User: The target is protein S100 from Egretta garzetta.

Target sequence: MSTPLEDAMDTLIRIFHHYSGKEGDRYKLSKGELKELLTSELTDFLSGQKDPLLVDKIMKDLDSNKDNEVDFNEFVVLVAALTVACNDFFEEQLKKEGF

Starting minibinder: SSFGELGKAILKLQKEAKEEVEKMLKNDDDDDSELVKAIKAFADALKSGDYKKAAKILKKFDEREAIYIAAIGAVYAILTS

A model of the two together, with the target as the first chain:
Amino acid sequence: MSTPLEDAMDTLIRIFHHYSGKEGDRYKLSKGELKELLTSELTDFLSGQKDPLLVDKIMKDLDSNKDNEVDFNEFVVLVAALTVACNDFFEEQLKKEGF
Amino acid sequence: SSFGELGKAILKLQKEAKEEVEKMLKNDDDDDSELVKAIKAFADALKSGDYKKAAKILKKFDEREAIYIAAIGAVYAILTS
């Protein structure tokens, strides 16, 4: 029986692979696939950002080989960086969801 | 809901990670595991905005471990900043 933490991690893995299989290397996300993922899944989060270029700035730092693709570890870093940068927004959402 | 499936997964990871970080902050044992060392290094990389270093830290670990390190590391960075 998996723990709640393990279930959430498995969900994240499944979502990444769902979007990464649409074009090119199925273990990497194109920038187009990443934007689709973010706009489909994190709409309110993105609409509340003070810096409209935040995602682009993080991705530029992560995309060191300039192939416009993001591997799984880089995706995980992006999610973590957004969590840190937007903590106030996430904490407010946790309260609304009863967490 | 204002979040899709990914957003809900992230919120759950953050909630569960908070419990783990609180345990880590109460433990002043200097015998940190490789996983705990990676979490602290990942958190430091996030605080400094060095996202390439953050990604490099995760390369030694499988996908589940990478998510664990990143989730715990993000909350650790928040609570120690």

All structures and effects on binding here are computed, not measured. What happens with Q to Y at position 14 and I to T at position 67 of the binder?

Advisor: The pair is predicted to boost binding and becomes the running best. In helix 1, Q14 meets only target L94, whereas Y14 also reaches T83 and F90 and hydrogen-bonds to E91. In helix 4, the smaller T67 keeps target M9 but loses other contacts. The ring's wider coverage probably outweighs that loss, though neither change is tested alone.

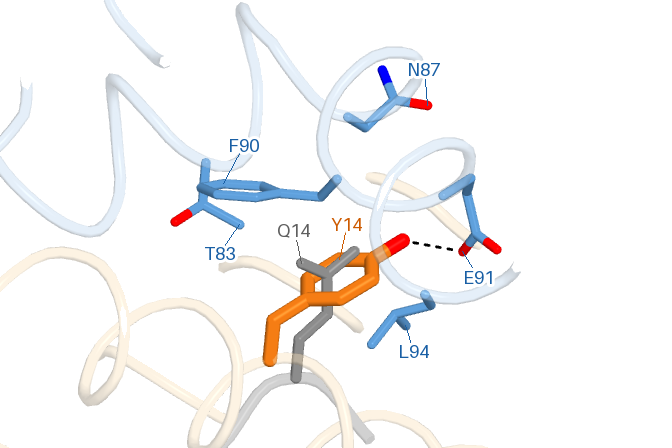
Q to Y at position 14, with the old side chain gray, the new one orange, and target residues including F90, E91 and L94 blue. Throughout, dashed lines are the polar contacts of just the one model drawn; only those that persist from model to model count as bonds in the text.

User: What about A to E at position 17, E to P at position 20 and R to L at position 64?

Advisor: This candidate ranks lower and is dropped. Binder position 64, in helix 4, loses its salt bridge to target D10, and position 20 lets go of target L5. Proline may also distort helix 1, while position 17 stays marginal.

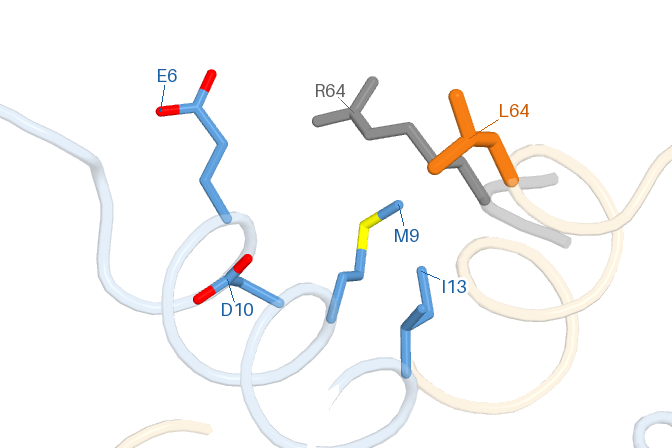
R to L at position 64, near target M9 and D10.

User: And K to I at position 59 with A to I at position 74?

Advisor: Predicted affinity is lower, so the running best stands. Position 59, in helix 3, only grazes target N73 either way. In helix 4, I74 meets the same target A80 and T83 as alanine does, so its extra bulk may crowd a close fit.

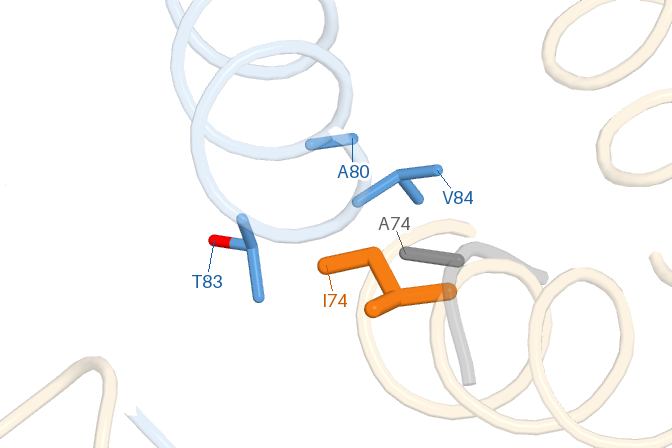
A to I at position 74, facing target A80, T83 and V84.

User: How do F to Y at position 3 and K to S at position 52 fare?

Advisor: They are predicted to be harmless but bring no gain and are not kept. In the binder's opening loop, Y3 trades target D44 and F89 for F45 and a hydrogen bond to Q93. In helix 3, S52 loses target S64.

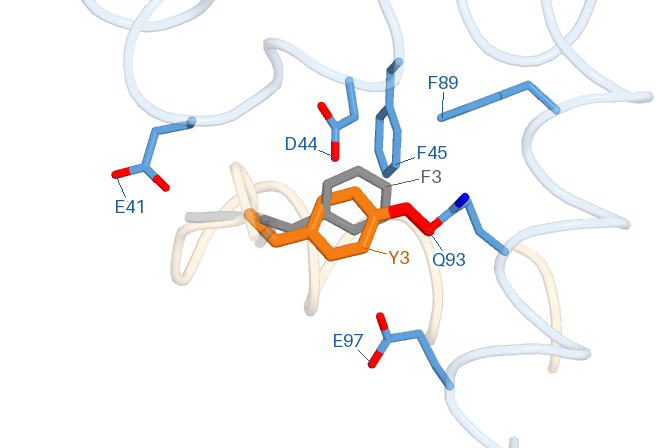
F to Y at position 3, among target F45, F89 and Q93.

User: What about F to L at position 3 with I to L at position 10?

Advisor: The candidate ranks about level with the running best, which stays. Binder L3 retains target F89 but not D44 or Q93. In helix 1, L10 fills the same hydrophobic patch as isoleucine, formed by target L42, V79 and F90.

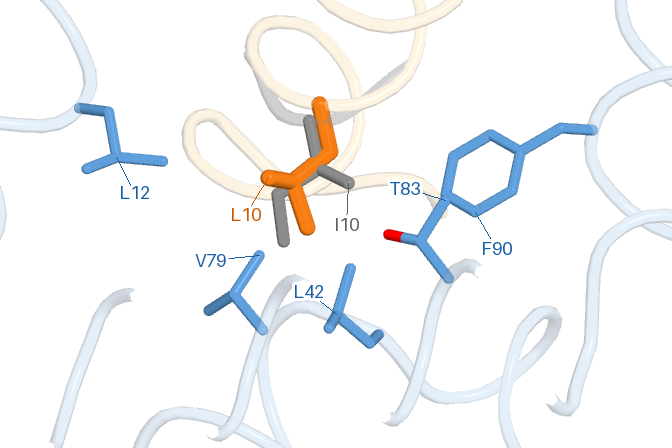
I to L at position 10, beside target L42, V79 and F90.

User: Suppose F to L at position 3 comes with S to N at position 2 and E to K at position 22?

Advisor: Predicted affinity is essentially unchanged, and nothing carries forward. Binder N2 gains a backbone hydrogen bond with target D44, while binder L3 again keeps only target F89. Position 22, in helix 1, has no lasting contact with either charge.

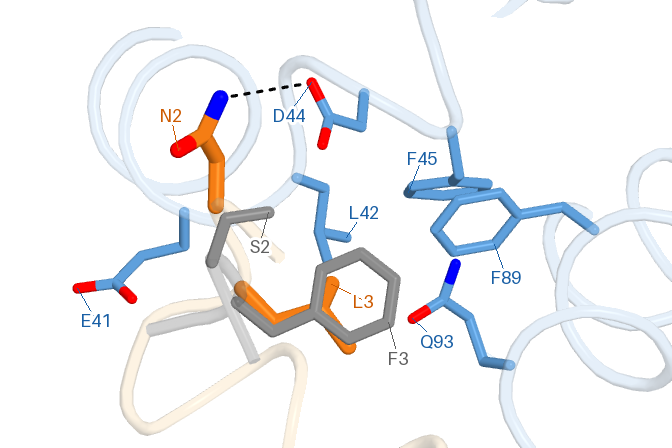
F to L at position 3 and S to N at position 2, near target D44 and F89.

User: And F to V at position 3 with A to F at position 9?

Advisor: These are predicted to diminish binding and are set aside. The binder's short V3 loses target F89 and Q93. In helix 1, F9 meets only target T11, as alanine does. Lost reach, unwanted bulk or both could be responsible.

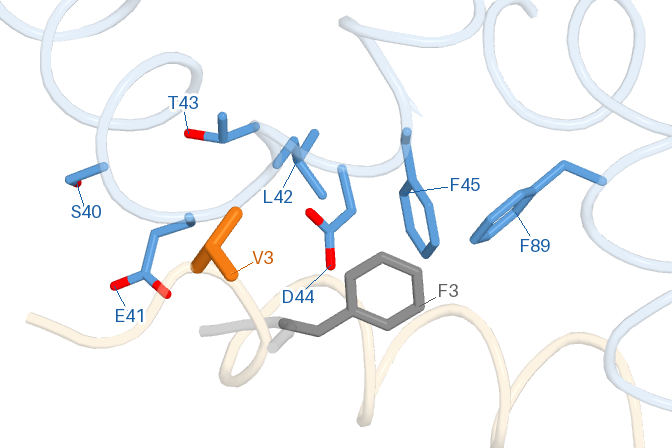
F to V at position 3, with target E41, L42, D44 and F89.

User: What comes of K to I at position 12, A to S at position 66 and A to G at position 70?

Advisor: The candidate is superior by the score and becomes the running best. In helix 1, I12 adds target P4 to its contact with A8, a nonpolar spot that plausibly suits isoleucine. In helix 4, S66 gains a hydrogen bond to target N73, while G70 largely withdraws from target V76. The credit cannot be divided among them.

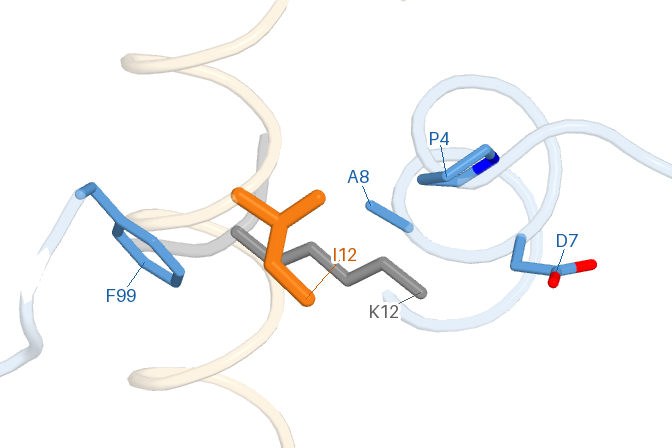
K to I at position 12, next to target P4 and A8.

User: How about A to R at position 9, Y to R at position 14 and L to E at position 58?

Advisor: Predicted affinity is far lower, and the changes are discarded. No reliable bound arrangement emerges, so the new contacts are unknown. In the running best, A9 lies against target A8 and T11, Y14 against target F90 and L94, and helix 3's L58 against target N73 and V76. Burying charges on these largely nonpolar surfaces is probably costly.

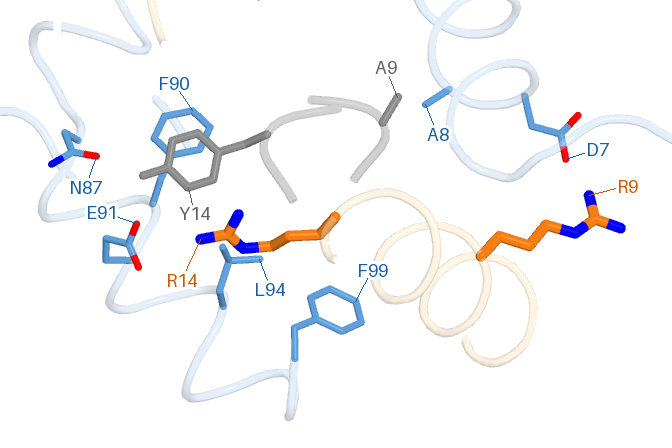
Y to R at position 14 and A to R at position 9, laid onto the earlier design's pose near target A8, F90 and L94.

User: What about Y to I at position 14 and S to A at position 66?

Advisor: Together they are predicted to be harmless, though the running best stays. Binder I14 holds target T83 and F90 but loses L94 and the hydrogen bonds to N87 and E91. Binder A66 loses the bond to target N73. These polar contacts therefore seem dispensable.

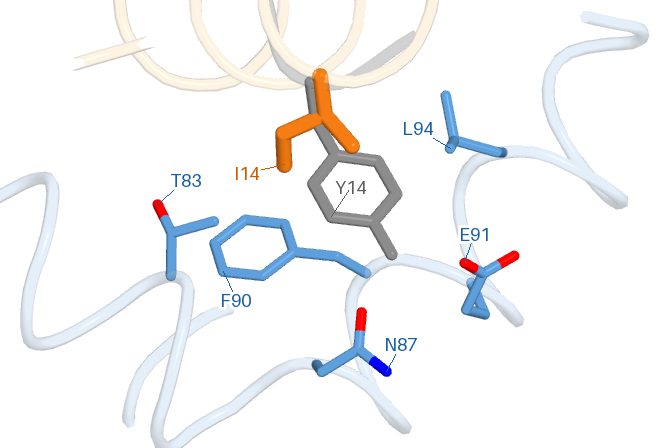
Y to I at position 14, facing target T83, F90 and E91.

User: And K to Y at position 59 with I to L at position 78?

Advisor: The ranking hardly moves, so neither is adopted. Binder Y59 gains contact with target N73 and a hydrogen bond to D71. In helix 4, L78 keeps target V84 and N87 but loses T83. The effects may cancel, or both may be small.

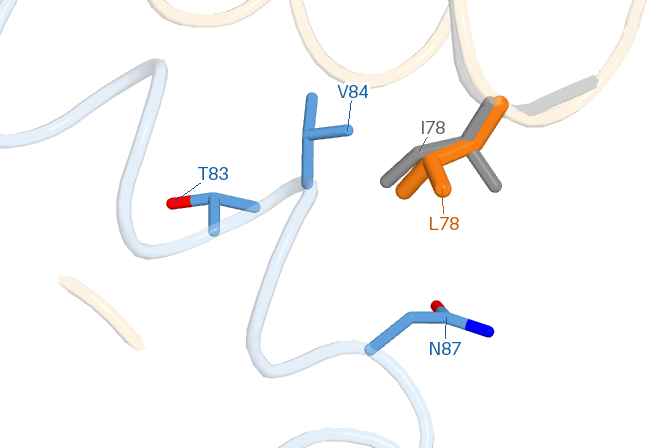
I to L at position 78, beside target T83, V84 and N87.

User: What do G to S at position 4 and I to L at position 10 do?

Advisor: They are predicted to be helpful, and both join the running best. In the opening loop, S4 hydrogen-bonds to the backbone and side chain of target E41, which glycine only brushes. Binder L10 adds target F45 to L42, V79 and F90. Leucine's earlier appearance in a neutral candidate points toward serine, but its different partner there leaves this uncertain.

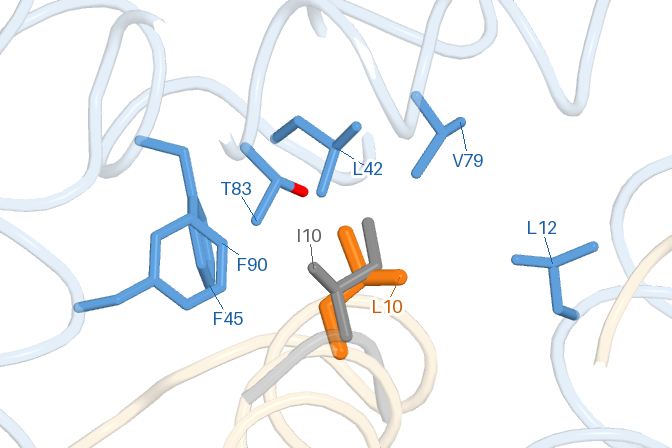
I to L at position 10, among target L42, F45, V79 and F90.

User: How about A to S at position 9, K to I at position 15 and T to G at position 67?

Advisor: This set is inferior by the score and is dropped. In helix 1, S9 keeps target A8 and T11, and I15 keeps target L94 and F99. Binder G67 loses threonine's hold on target M9 and L12 and may loosen helix 4, making it a plausible cause.

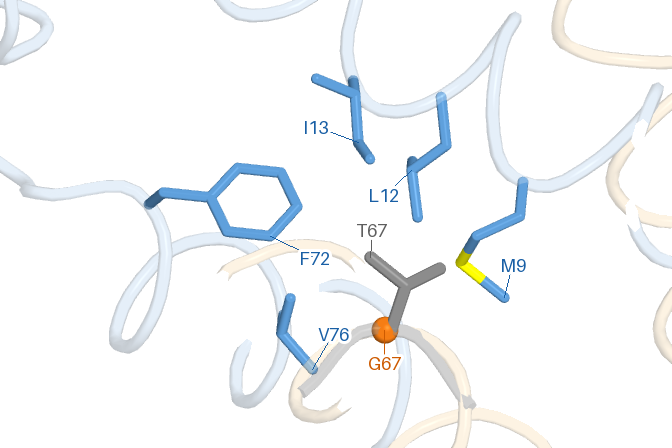
T to G at position 67, near target M9, L12 and F72.

User: And L to Y at position 11 with Y to F at position 14?

Advisor: The pair is predicted to be harmful and is not kept. In helix 1, Y11 gains target L94 but loses F45 and F99. Binder F14 loses target L94 and the hydrogen bond to E91, and binder K18's salt bridge to E91 also disappears. Since isoleucine at 14 gives up similar contacts in a neutral candidate, position 11 may matter more.

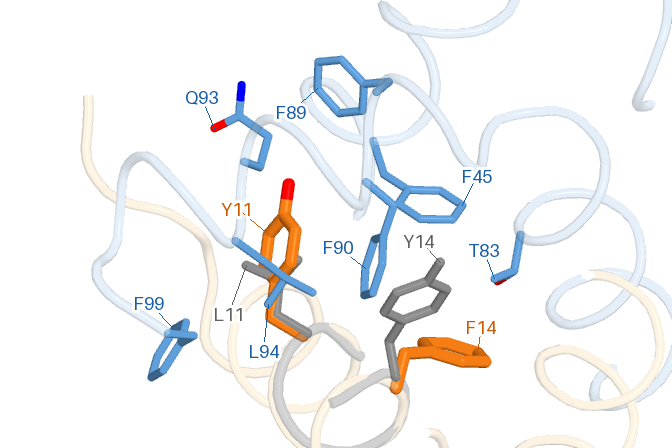
L to Y at position 11 and Y to F at position 14, with target F45, F90, L94 and F99.

User: What about L to Q at position 6 and E to K at position 16?

Advisor: The candidate ranks lower, leaving the running best in place. In helix 1, Q6 hydrogen-bonds to target E41 but loses L12 and L42, and binder S4 loses a bond to E41. Binder K16 adds target P4 to L5. A polar amide probably fills leucine's hydrophobic site poorly.

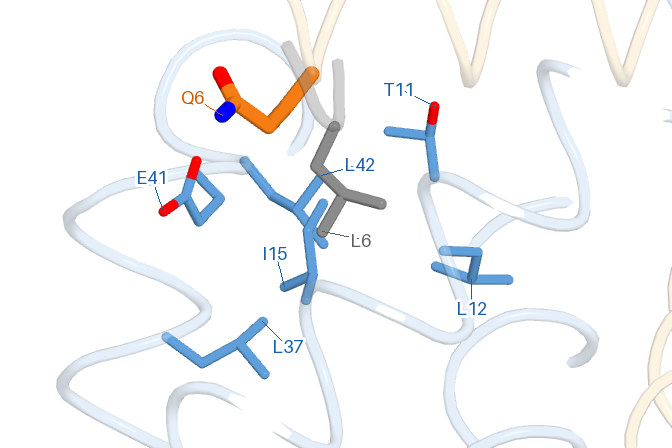
L to Q at position 6, among target L12, I15, E41 and L42.

User: How do A to V at position 9 and S to T at position 66 compare?

Advisor: They are predicted to diminish binding and are left out. Binder V9 swaps target A8 for L12, and binder T66 keeps the bond to target N73 while adding F72 and V76. Elsewhere, binder L6, L10 and I12 lose target L12, F45 and P4, respectively. The branched side chains may nudge helix 1 out of place.

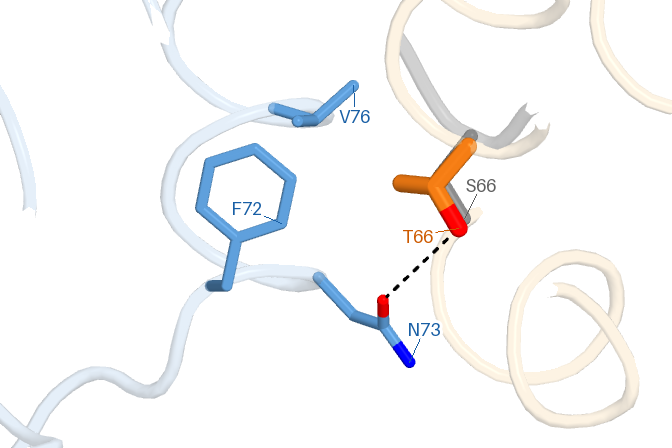
S to T at position 66, beside target F72, N73 and V76.

User: And L to M at position 10, I to L at position 12 and I to V at position 78?

Advisor: Predicted affinity is lower, so the running best holds. Binder M10 loses target F45, binder L12 loses target P4 and F99, and binder V78 loses target T83. All remain hydrophobic, which suggests that shape matters too.

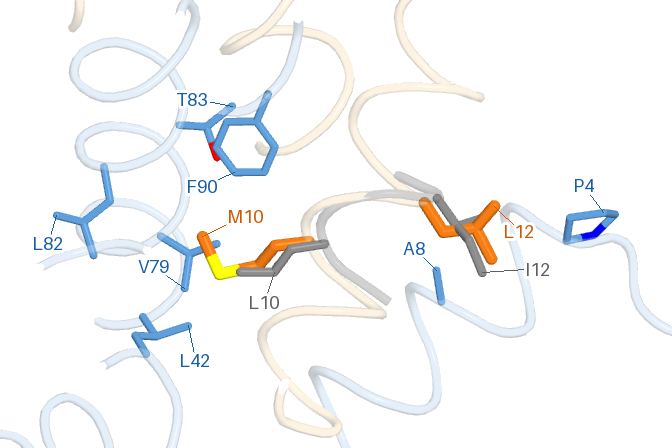
L to M at position 10 and I to L at position 12, near target P4, A8, L42 and F90.

User: Which design is best overall?

Advisor: The candidate carrying S4, L10, I12, Y14, S66, T67 and G70, which ranks far higher than the start and has a confidently predicted interface.

Its sequence: SSFSELGKALLILYKEAKEEVEKMLKNDDDDDSELVKAIKAFADALKSGDYKKAAKILKKFDERESTYIGAIGAVYAILTS

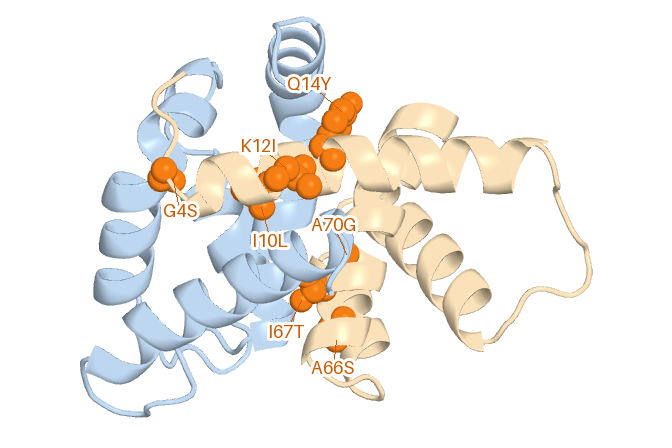
The whole complex, with the target pale blue, the binder pale orange and side chains that differ from the start as orange spheres.

User: What does this target want from a binder?

Advisor: The predictions favor well-fitted hydrophobic side chains along helix 1: L6 against target L12 and L42, L10 and L11 against target F45 and F90, and I12 against target P4 and A8. Position 14 takes tyrosine or isoleucine against target T83 and F90, and loop position 3 accepts phenylalanine, tyrosine or leucine. From helices 3 and 4, L58 covers target V76, T67 covers target M9, and isoleucine or leucine at 78 covers target V84. Binder F42, Y51 and Y68 also line the interface but are never varied.

Among polar contacts, the favored design pairs S4 with target E41 and R64 with target D10, while the hydrogen bonds from positions 14 and 66 look optional. Because changes come in groups, the warnings are inferences: the predictions favor keeping alanine at 9 and 74, and avoiding charges at 9, 14 and 58, a polar residue at 6, valine at 3, tyrosine at 11, proline at 20 and glycine at 67.